Designing a nanobody against a nuclear transport factor 2 family protein

The target is a nuclear transport factor 2 family protein from Pseudomonadota: MTVEAIRNTMDALIQAGSNFDIDALDRLYHTDMQIQMIDMEGNLNKADKQGFMAMFKGMAESATGPMNTWAQFNDITADGNNGHVLITRKNELGGSPSLLVLSIDLAFEDNRWQVIREVIFIRPDTGDYPGEEN

The starting nanobody, numbered sequentially along its chain rather than by an antibody scheme, is: QVQLQESGGGLVQAGGSLRLSCAASGSPFSKDINTWYRQAPGKQREWVATMLKSGSTLYASSVEGRFTLSRDNAKNTVYLQMNSLKPEDTAVYYCNLMRGLRFYWGQGTQVTVSS

In silico complex, binder last:
Amino acid sequence: MTVEAIRNTMDALIQAGSNFDIDALDRLYHTDMQIQMIDMEGNLNKADKQGFMAMFKGMAESATGPMNTWAQFNDITADGNNGHVLITRKNELGGSPSLLVLSIDLAFEDNRWQVIREVIFIRPDTGDYPGEEN
Amino acid sequence: QVQLQESGGGLVQAGGSLRLSCAASGSPFSKDINTWYRQAPGKQREWVATMLKSGSTLYASSVEGRFTLSRDNAKNTVYLQMNSLKPEDTAVYYCNLMRGLRFYWGQGTQVTVSS
């Protein structure tokens, strides 16, 4: 099923990103991928695939272990060769526990789903969100 | 605690060159990842270039071949050499430093390229 294939791609992305698996990320990210990230201070930061991969390469050199893999899939939709995922993540991006809300676009090309756009909103993880231990 | 200060911005004509500096206080750069971002008026802050701990460098396609990162560990300073400048390079340039998973930002330096 197409939604299942998109879900499997997202599961692979979560594992690759959390473990700083550069080769896996390179395969999962479409060549034309664009990132827009709103940091905790409200600044909008933009990068292409190479810029976002540079961040993961830097994290791989600096990290002492994998990031948190917690995820809540809020919505998964598909329309032909286009997919969209709304997902909530928790991890240590930014050097402290963070809550991320991501809007992710995927394209089906080269007989696989690839991430082509991420919009990422980063907030502090205060433990007050649904499904969290208080 | 790391504090970053950018310098070297200014007004230059198209085709000209500038060298930006990013100096850190508090501790050495040699174990850090340095990234430059820029923000043009009315636009998003966009990635420009990254220097890894190894000294390897990565550049956005819009600046590749024109911009060069270098590092002077003795002066605890990273440089962005910008050649063949275009009006489209007009922006505030921000130094970013990643230590562990923590990011530090400078206040930015203005670069203006006139046609």

All structures and binding outcomes here are computational estimates, and none has been measured.

We begin with L to V at position 58 of the binder, in CDR2, which is predicted to make a better binder. The leucine rests against A54 in a target helix, while the shorter valine meets Q50, one turn earlier. Elsewhere, binder Q44 gains a hydrogen bond to target Q36, and binder W47 leaves target A54. A compact side chain may let the nanobody settle more comfortably against this helix. The variant becomes the current lead.

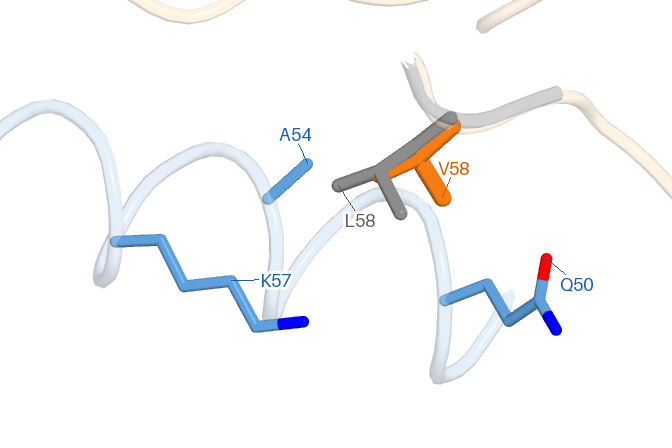
L to V at binder position 58, with the old side chain in gray, the new one in orange, and target Q50, A54 and K57 in blue. These views use one predicted model apiece and draw its polar contacts as dashes; the text counts only contacts that most of the models share.

The next variant combines three CDR3 mutations: G to D at position 100, L to F at 101 and F to L at 103. Its predicted affinity sinks far below that of the current lead, and no reliable bound structure emerges. In the lead, G100 grazes target S62, and F103 lies against target M55 and G94. Between them, L101 contacts target M59, M67 and E92 and forms backbone hydrogen bonds with G94 and G95. With charge and shape changing together, we cannot blame any single mutation, and none is kept.

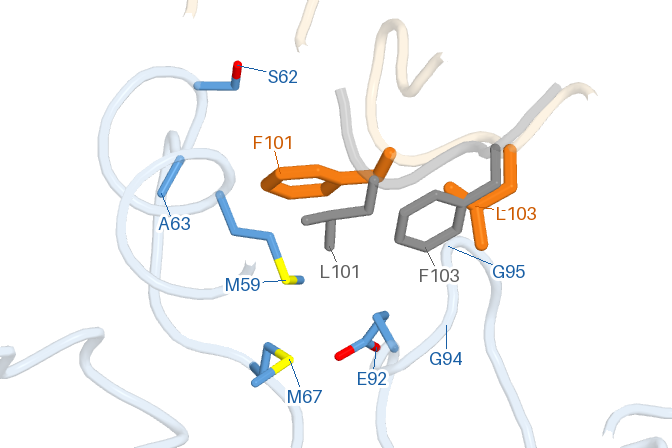
L to F at binder position 101 and F to L at 103, with target residues including M59, M67, E92, G94 and G95.

Given V to F at position 58, the model expects diminished binding. The ring trades valine's contact with target Q50 for A54 and K57. Binder L52 and S54 both pick up target E61, but binder F103 loses target M55. The bulky ring may tilt the nanobody, gaining contacts in CDR2 at the expense of hydrophobic packing in CDR3. Valine stays.

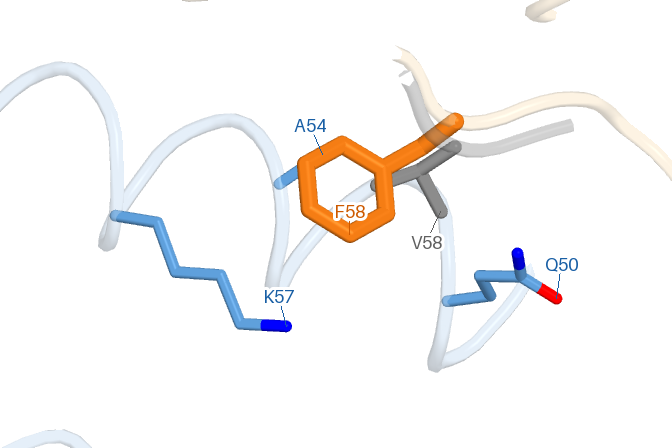
V to F at binder position 58, beside target Q50, A54 and K57.

Now take F to L at position 103 alone. The computed verdict is that it destabilizes binding. Leucine still touches target G94 but no longer reaches M55. Its neighbors are affected too: binder M98 leaves target G58, and binder L101 loses its backbone hydrogen bond to G94. Both side chains are hydrophobic, so the ring's reach and flat shape probably help to seat the loop. We keep phenylalanine.

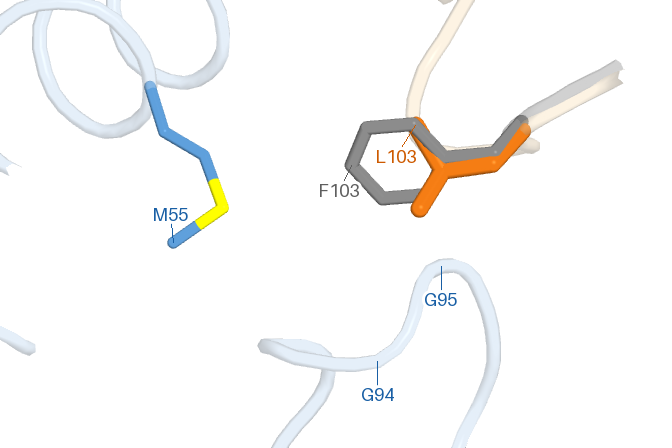
F to L at binder position 103, with target M55, G94 and G95.

Our model suggests that L to N at position 52, in CDR2, severely hinders recognition of the target. In the current lead, this leucine lies against target K57, whose side chain offers a long hydrocarbon stem beneath its charged tip. Asparagine is similar in size but polar, and costly to shield from water without hydrogen-bond partners. That is a plausible cause, although the variant gives no dependable complex to inspect. Leucine is retained.

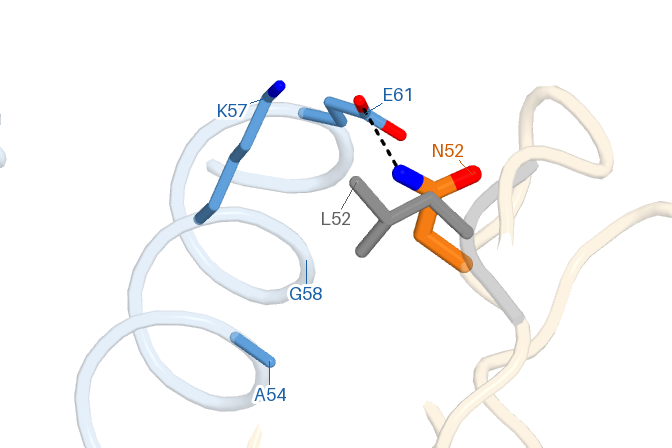
L to N at binder position 52, with target A54, K57, G58 and E61.

With K to F at position 53, also in CDR2, predicted affinity decreases sharply, and the model cannot place the nanobody with confidence. The lysine lies along target E61 and makes hydrogen bonds with E61 and S62, involving both backbone and side-chain atoms. Phenylalanine has no side-chain donor and no positive charge to complement the glutamate. This end of the target helix appears to favor a flexible, polar partner, so lysine stays.

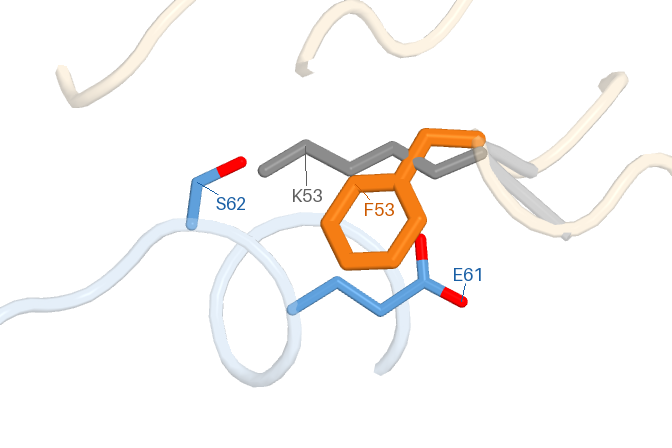
K to F at binder position 53, laid onto the earlier design's pose, near target E61 and S62.

Consider S to I at position 54, V to F at 58 and G to N at 100 together. The prediction is a worse binder. Binder S54 only brushes target E61, whereas isoleucine sits against it, and N100 makes no lasting contact in place of glycine's light touch on target S62. F58 again moves from target Q50 to A54 and K57, binder L52 again gains E61, and binder F103 again loses M55. This repeated pattern suggests that F58 contributes to the decline, but the other two mutations cannot be judged separately. The current lead is unchanged.

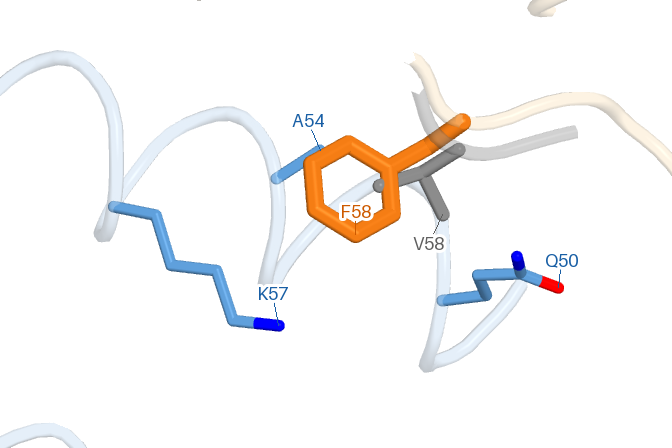
V to F at binder position 58 in the combined variant, with target Q50, A54 and K57.

Another variant introduces tyrosine three times: T to Y at position 50, K to Y at 53 and M to Y at 98. Its modelled affinity falls far below the current lead's, with no trustworthy binding arrangement. All three original residues face the same target helix, with T50 on A54, K53 on E61 and S62, and M98 on G58 and M59. Large rings may crowd this surface. However, an aromatic residue at 53 is already enough to lose the predicted complex, so we learn little about 50 or 98 individually. The variant is set aside.

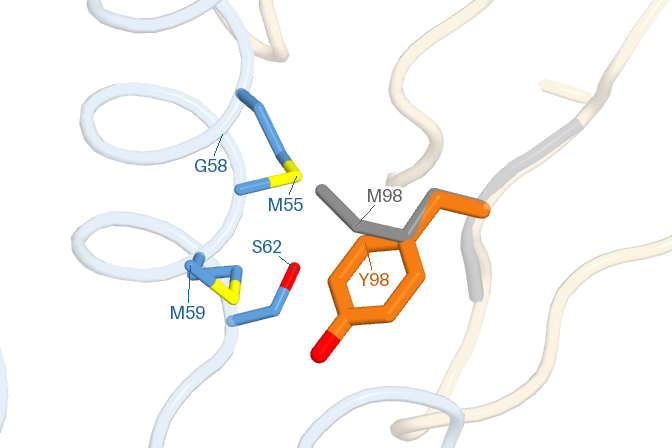
M to Y at binder position 98, laid onto the earlier design's pose, with target M55, G58, M59 and S62.

Given T to I at position 35, which adjoins the CDR1 loop's tip, the model expects improved binding. Neither residue makes a steady contact with the target, so the contacts do not explain the gain. Isoleucine keeps threonine's branched shape while replacing its hydroxyl with hydrocarbon, and might firm up the packing behind the binding surface. The current lead now carries V58 and I35.

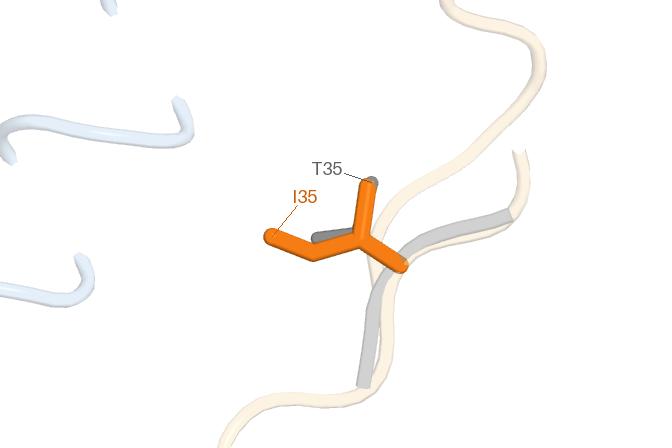
T to I at binder position 35, with no target residue close enough to be drawn.

For L to I at position 101, the computed verdict is strongly destabilizing for binding. In the current lead, leucine nestles among target F20, M59, M67 and E92, while its backbone hydrogen-bonds to G94 and G95. Isoleucine retains only the E92 contact, and binder K53 also loses its hydrogen bond to the backbone of target E61. The two residues are isomers, but isoleucine branches closer to the main chain, which probably spoils both the side-chain fit and the backbone pairing. Leucine remains.

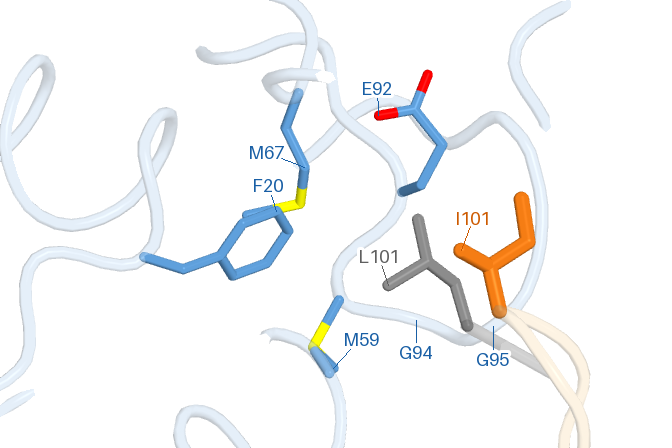
L to I at binder position 101, with target F20, M59, M67, E92, G94 and G95.

Our model suggests that F to W at position 103 hinders recognition of the target. Tryptophan preserves the contact with target M55, but binder L101 loses target F20 and its backbone hydrogen bond to G95, and binder R45 loses a salt bridge with target D39. The larger ring system seems to displace its neighbors. Since the smaller leucine also fares worse, this position probably needs a close match in size, and phenylalanine stays.

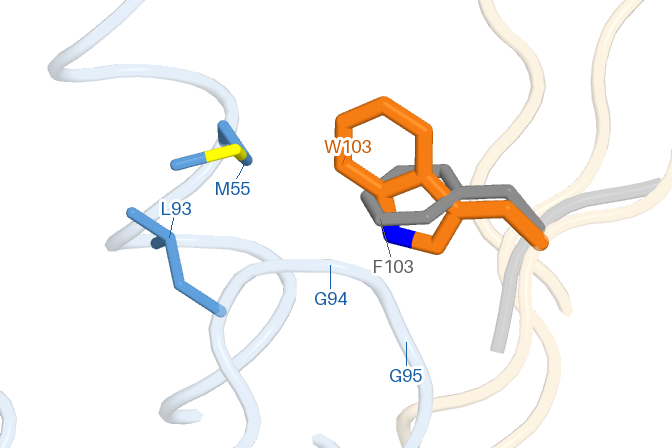
F to W at binder position 103, with target M55, L93, G94 and G95.

With I to K at position 33, in CDR1, predicted affinity decreases greatly, and no convincing complex is found. The isoleucine covers target G58. Because glycine has no side chain, it leaves a shallow patch on the helix that a nonpolar group can approach closely. Lysine would likely bring a charge into that tight space and pay for the water it sheds. We retain isoleucine.

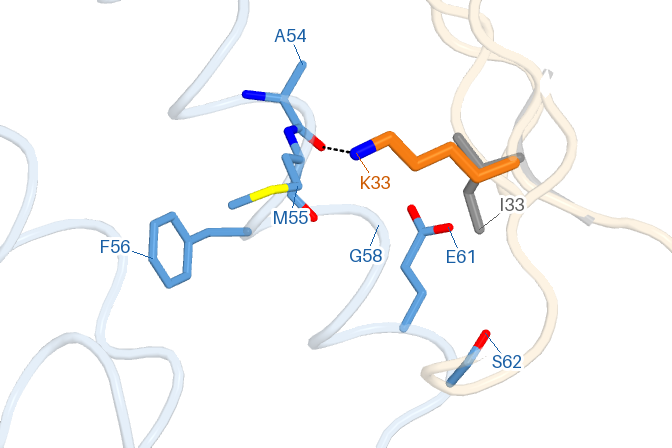
I to K at binder position 33, with target residues including A54, M55, G58 and E61.

We return to F to L at position 103, now in the lead containing I35, and the prediction is a much worse binder. Leucine again gives up target M55, this time touching G95. Binder M98 loses target G58 and binder L101 loses F20 and M67, which a new hydrogen bond from binder K53 to target S62 does not offset. Seeing losses around CDR3 in both backgrounds strengthens the inference that F103 supports the loop. The mutation is dropped.

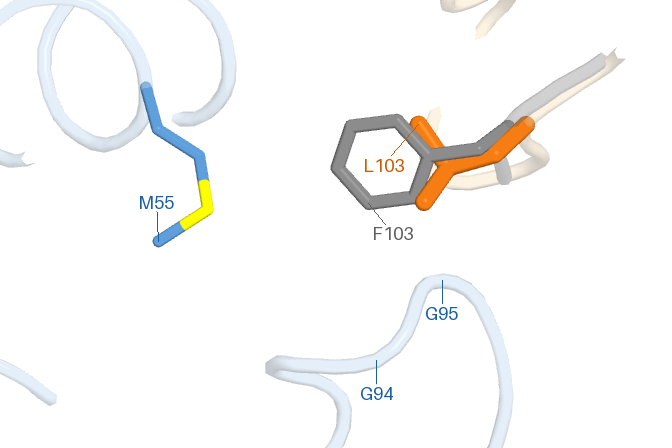
F to L at binder position 103 in the design containing I35, with target M55, G94 and G95.

For G to F at position 100, modelled affinity sinks well below the current lead's, by a large margin, and the bound arrangement becomes uncertain. The glycine only skims target M59 and S62, but a light contact need not mean spare room. Glycine also permits backbone angles that other residues disfavor, which may help to position binder L101. The variants containing D100 or N100 fit this reading, though both carry other mutations. Glycine is kept.

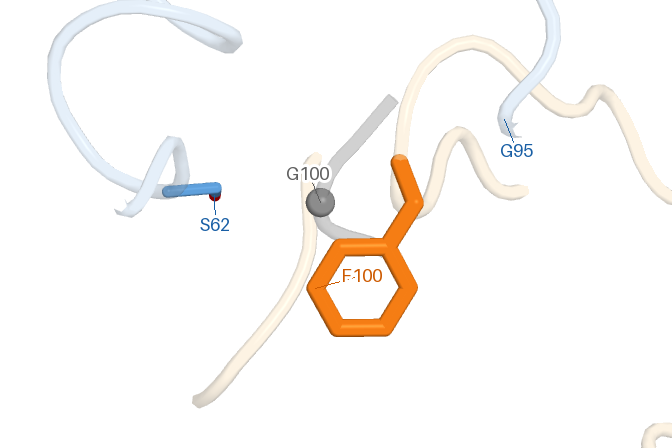
G to F at binder position 100, laid onto the earlier design's pose, near target S62 and G95.

Given P to I at position 28, D to N at 32 and T to I at 50 together, the model expects improved binding. The CDR1 positions 28 and 32 make no steady target contact before or after. In CDR2, T50 rests on target A54, whereas I50 contacts G51 and M55, and the nanobody shifts on the target. Binder I35 now reaches M55 too, binder Y37 hydrogen-bonds to the backbone of target K46, and binder W47 hydrogen-bonds to D48. In exchange, binder Q44 leaves target L44 and K46, and binder R45 loses its salt bridge to D39. Fuller hydrophobic cover of M55 is an attractive explanation, but no variant separates the three mutations. All are carried forward.

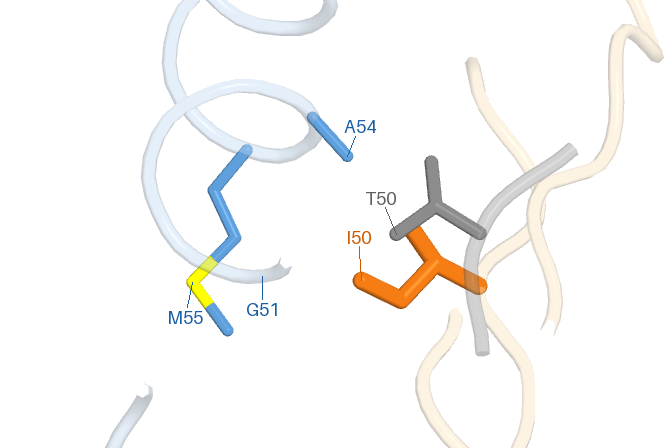
T to I at binder position 50, with target G51, A54 and M55.

This variant is the best overall. It carries I28, N32, I35, I50 and V58, has a confidently modelled interface, and is predicted to bind far better than the starting nanobody. Its sequence is: QVQLQESGGGLVQAGGSLRLSCAASGSIFSKNINIWYRQAPGKQREWVAIMLKSGSTVYASSVEGRFTLSRDNAKNTVYLQMNSLKPEDTAVYYCNLMRGLRFYWGQGTQVTVSS

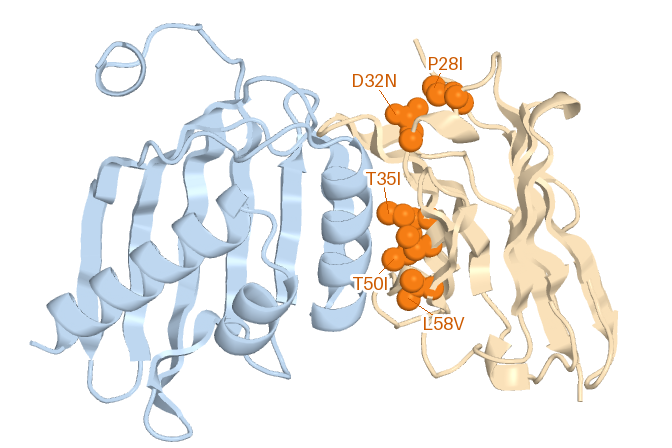
The whole final complex, with the target in pale blue, the binder in pale orange, and side chains that differ from the start as orange spheres.

The predictions favor a binder that covers the target helix around G51, M55 and G58 with nonpolar side chains. In the final model, binder I33, I35, I50 and M98 converge on target M55, flanked by L52 on G58 and E61 and a compact V58 on A54. The end of the helix favors polar partners, with binder K53 and S54 hydrogen-bonding to target E61, and K53 also to S62.

In CDR3, the predictions favor glycine at 100, leucine at 101 and phenylalanine at 103. After the shift, L101 contacts target L93, G94 and I122, while F103 lies against strand residues including M37, I38 and I122 and makes backbone hydrogen bonds to D39 and N43. Binder R102 adds a salt bridge to target E41, and framework residues Y37, W47 and W105 add hydrogen bonds, though none of these positions is tested by mutation.

The predictions argue against lysine at binder position 33, a polar residue such as asparagine at 52, and aromatic rings at 53, 58 or 100. They also disfavor branching near the backbone at 101, and either leucine or tryptophan at 103. On this target, the shape of a hydrophobic side chain appears to matter as much as its hydrophobicity.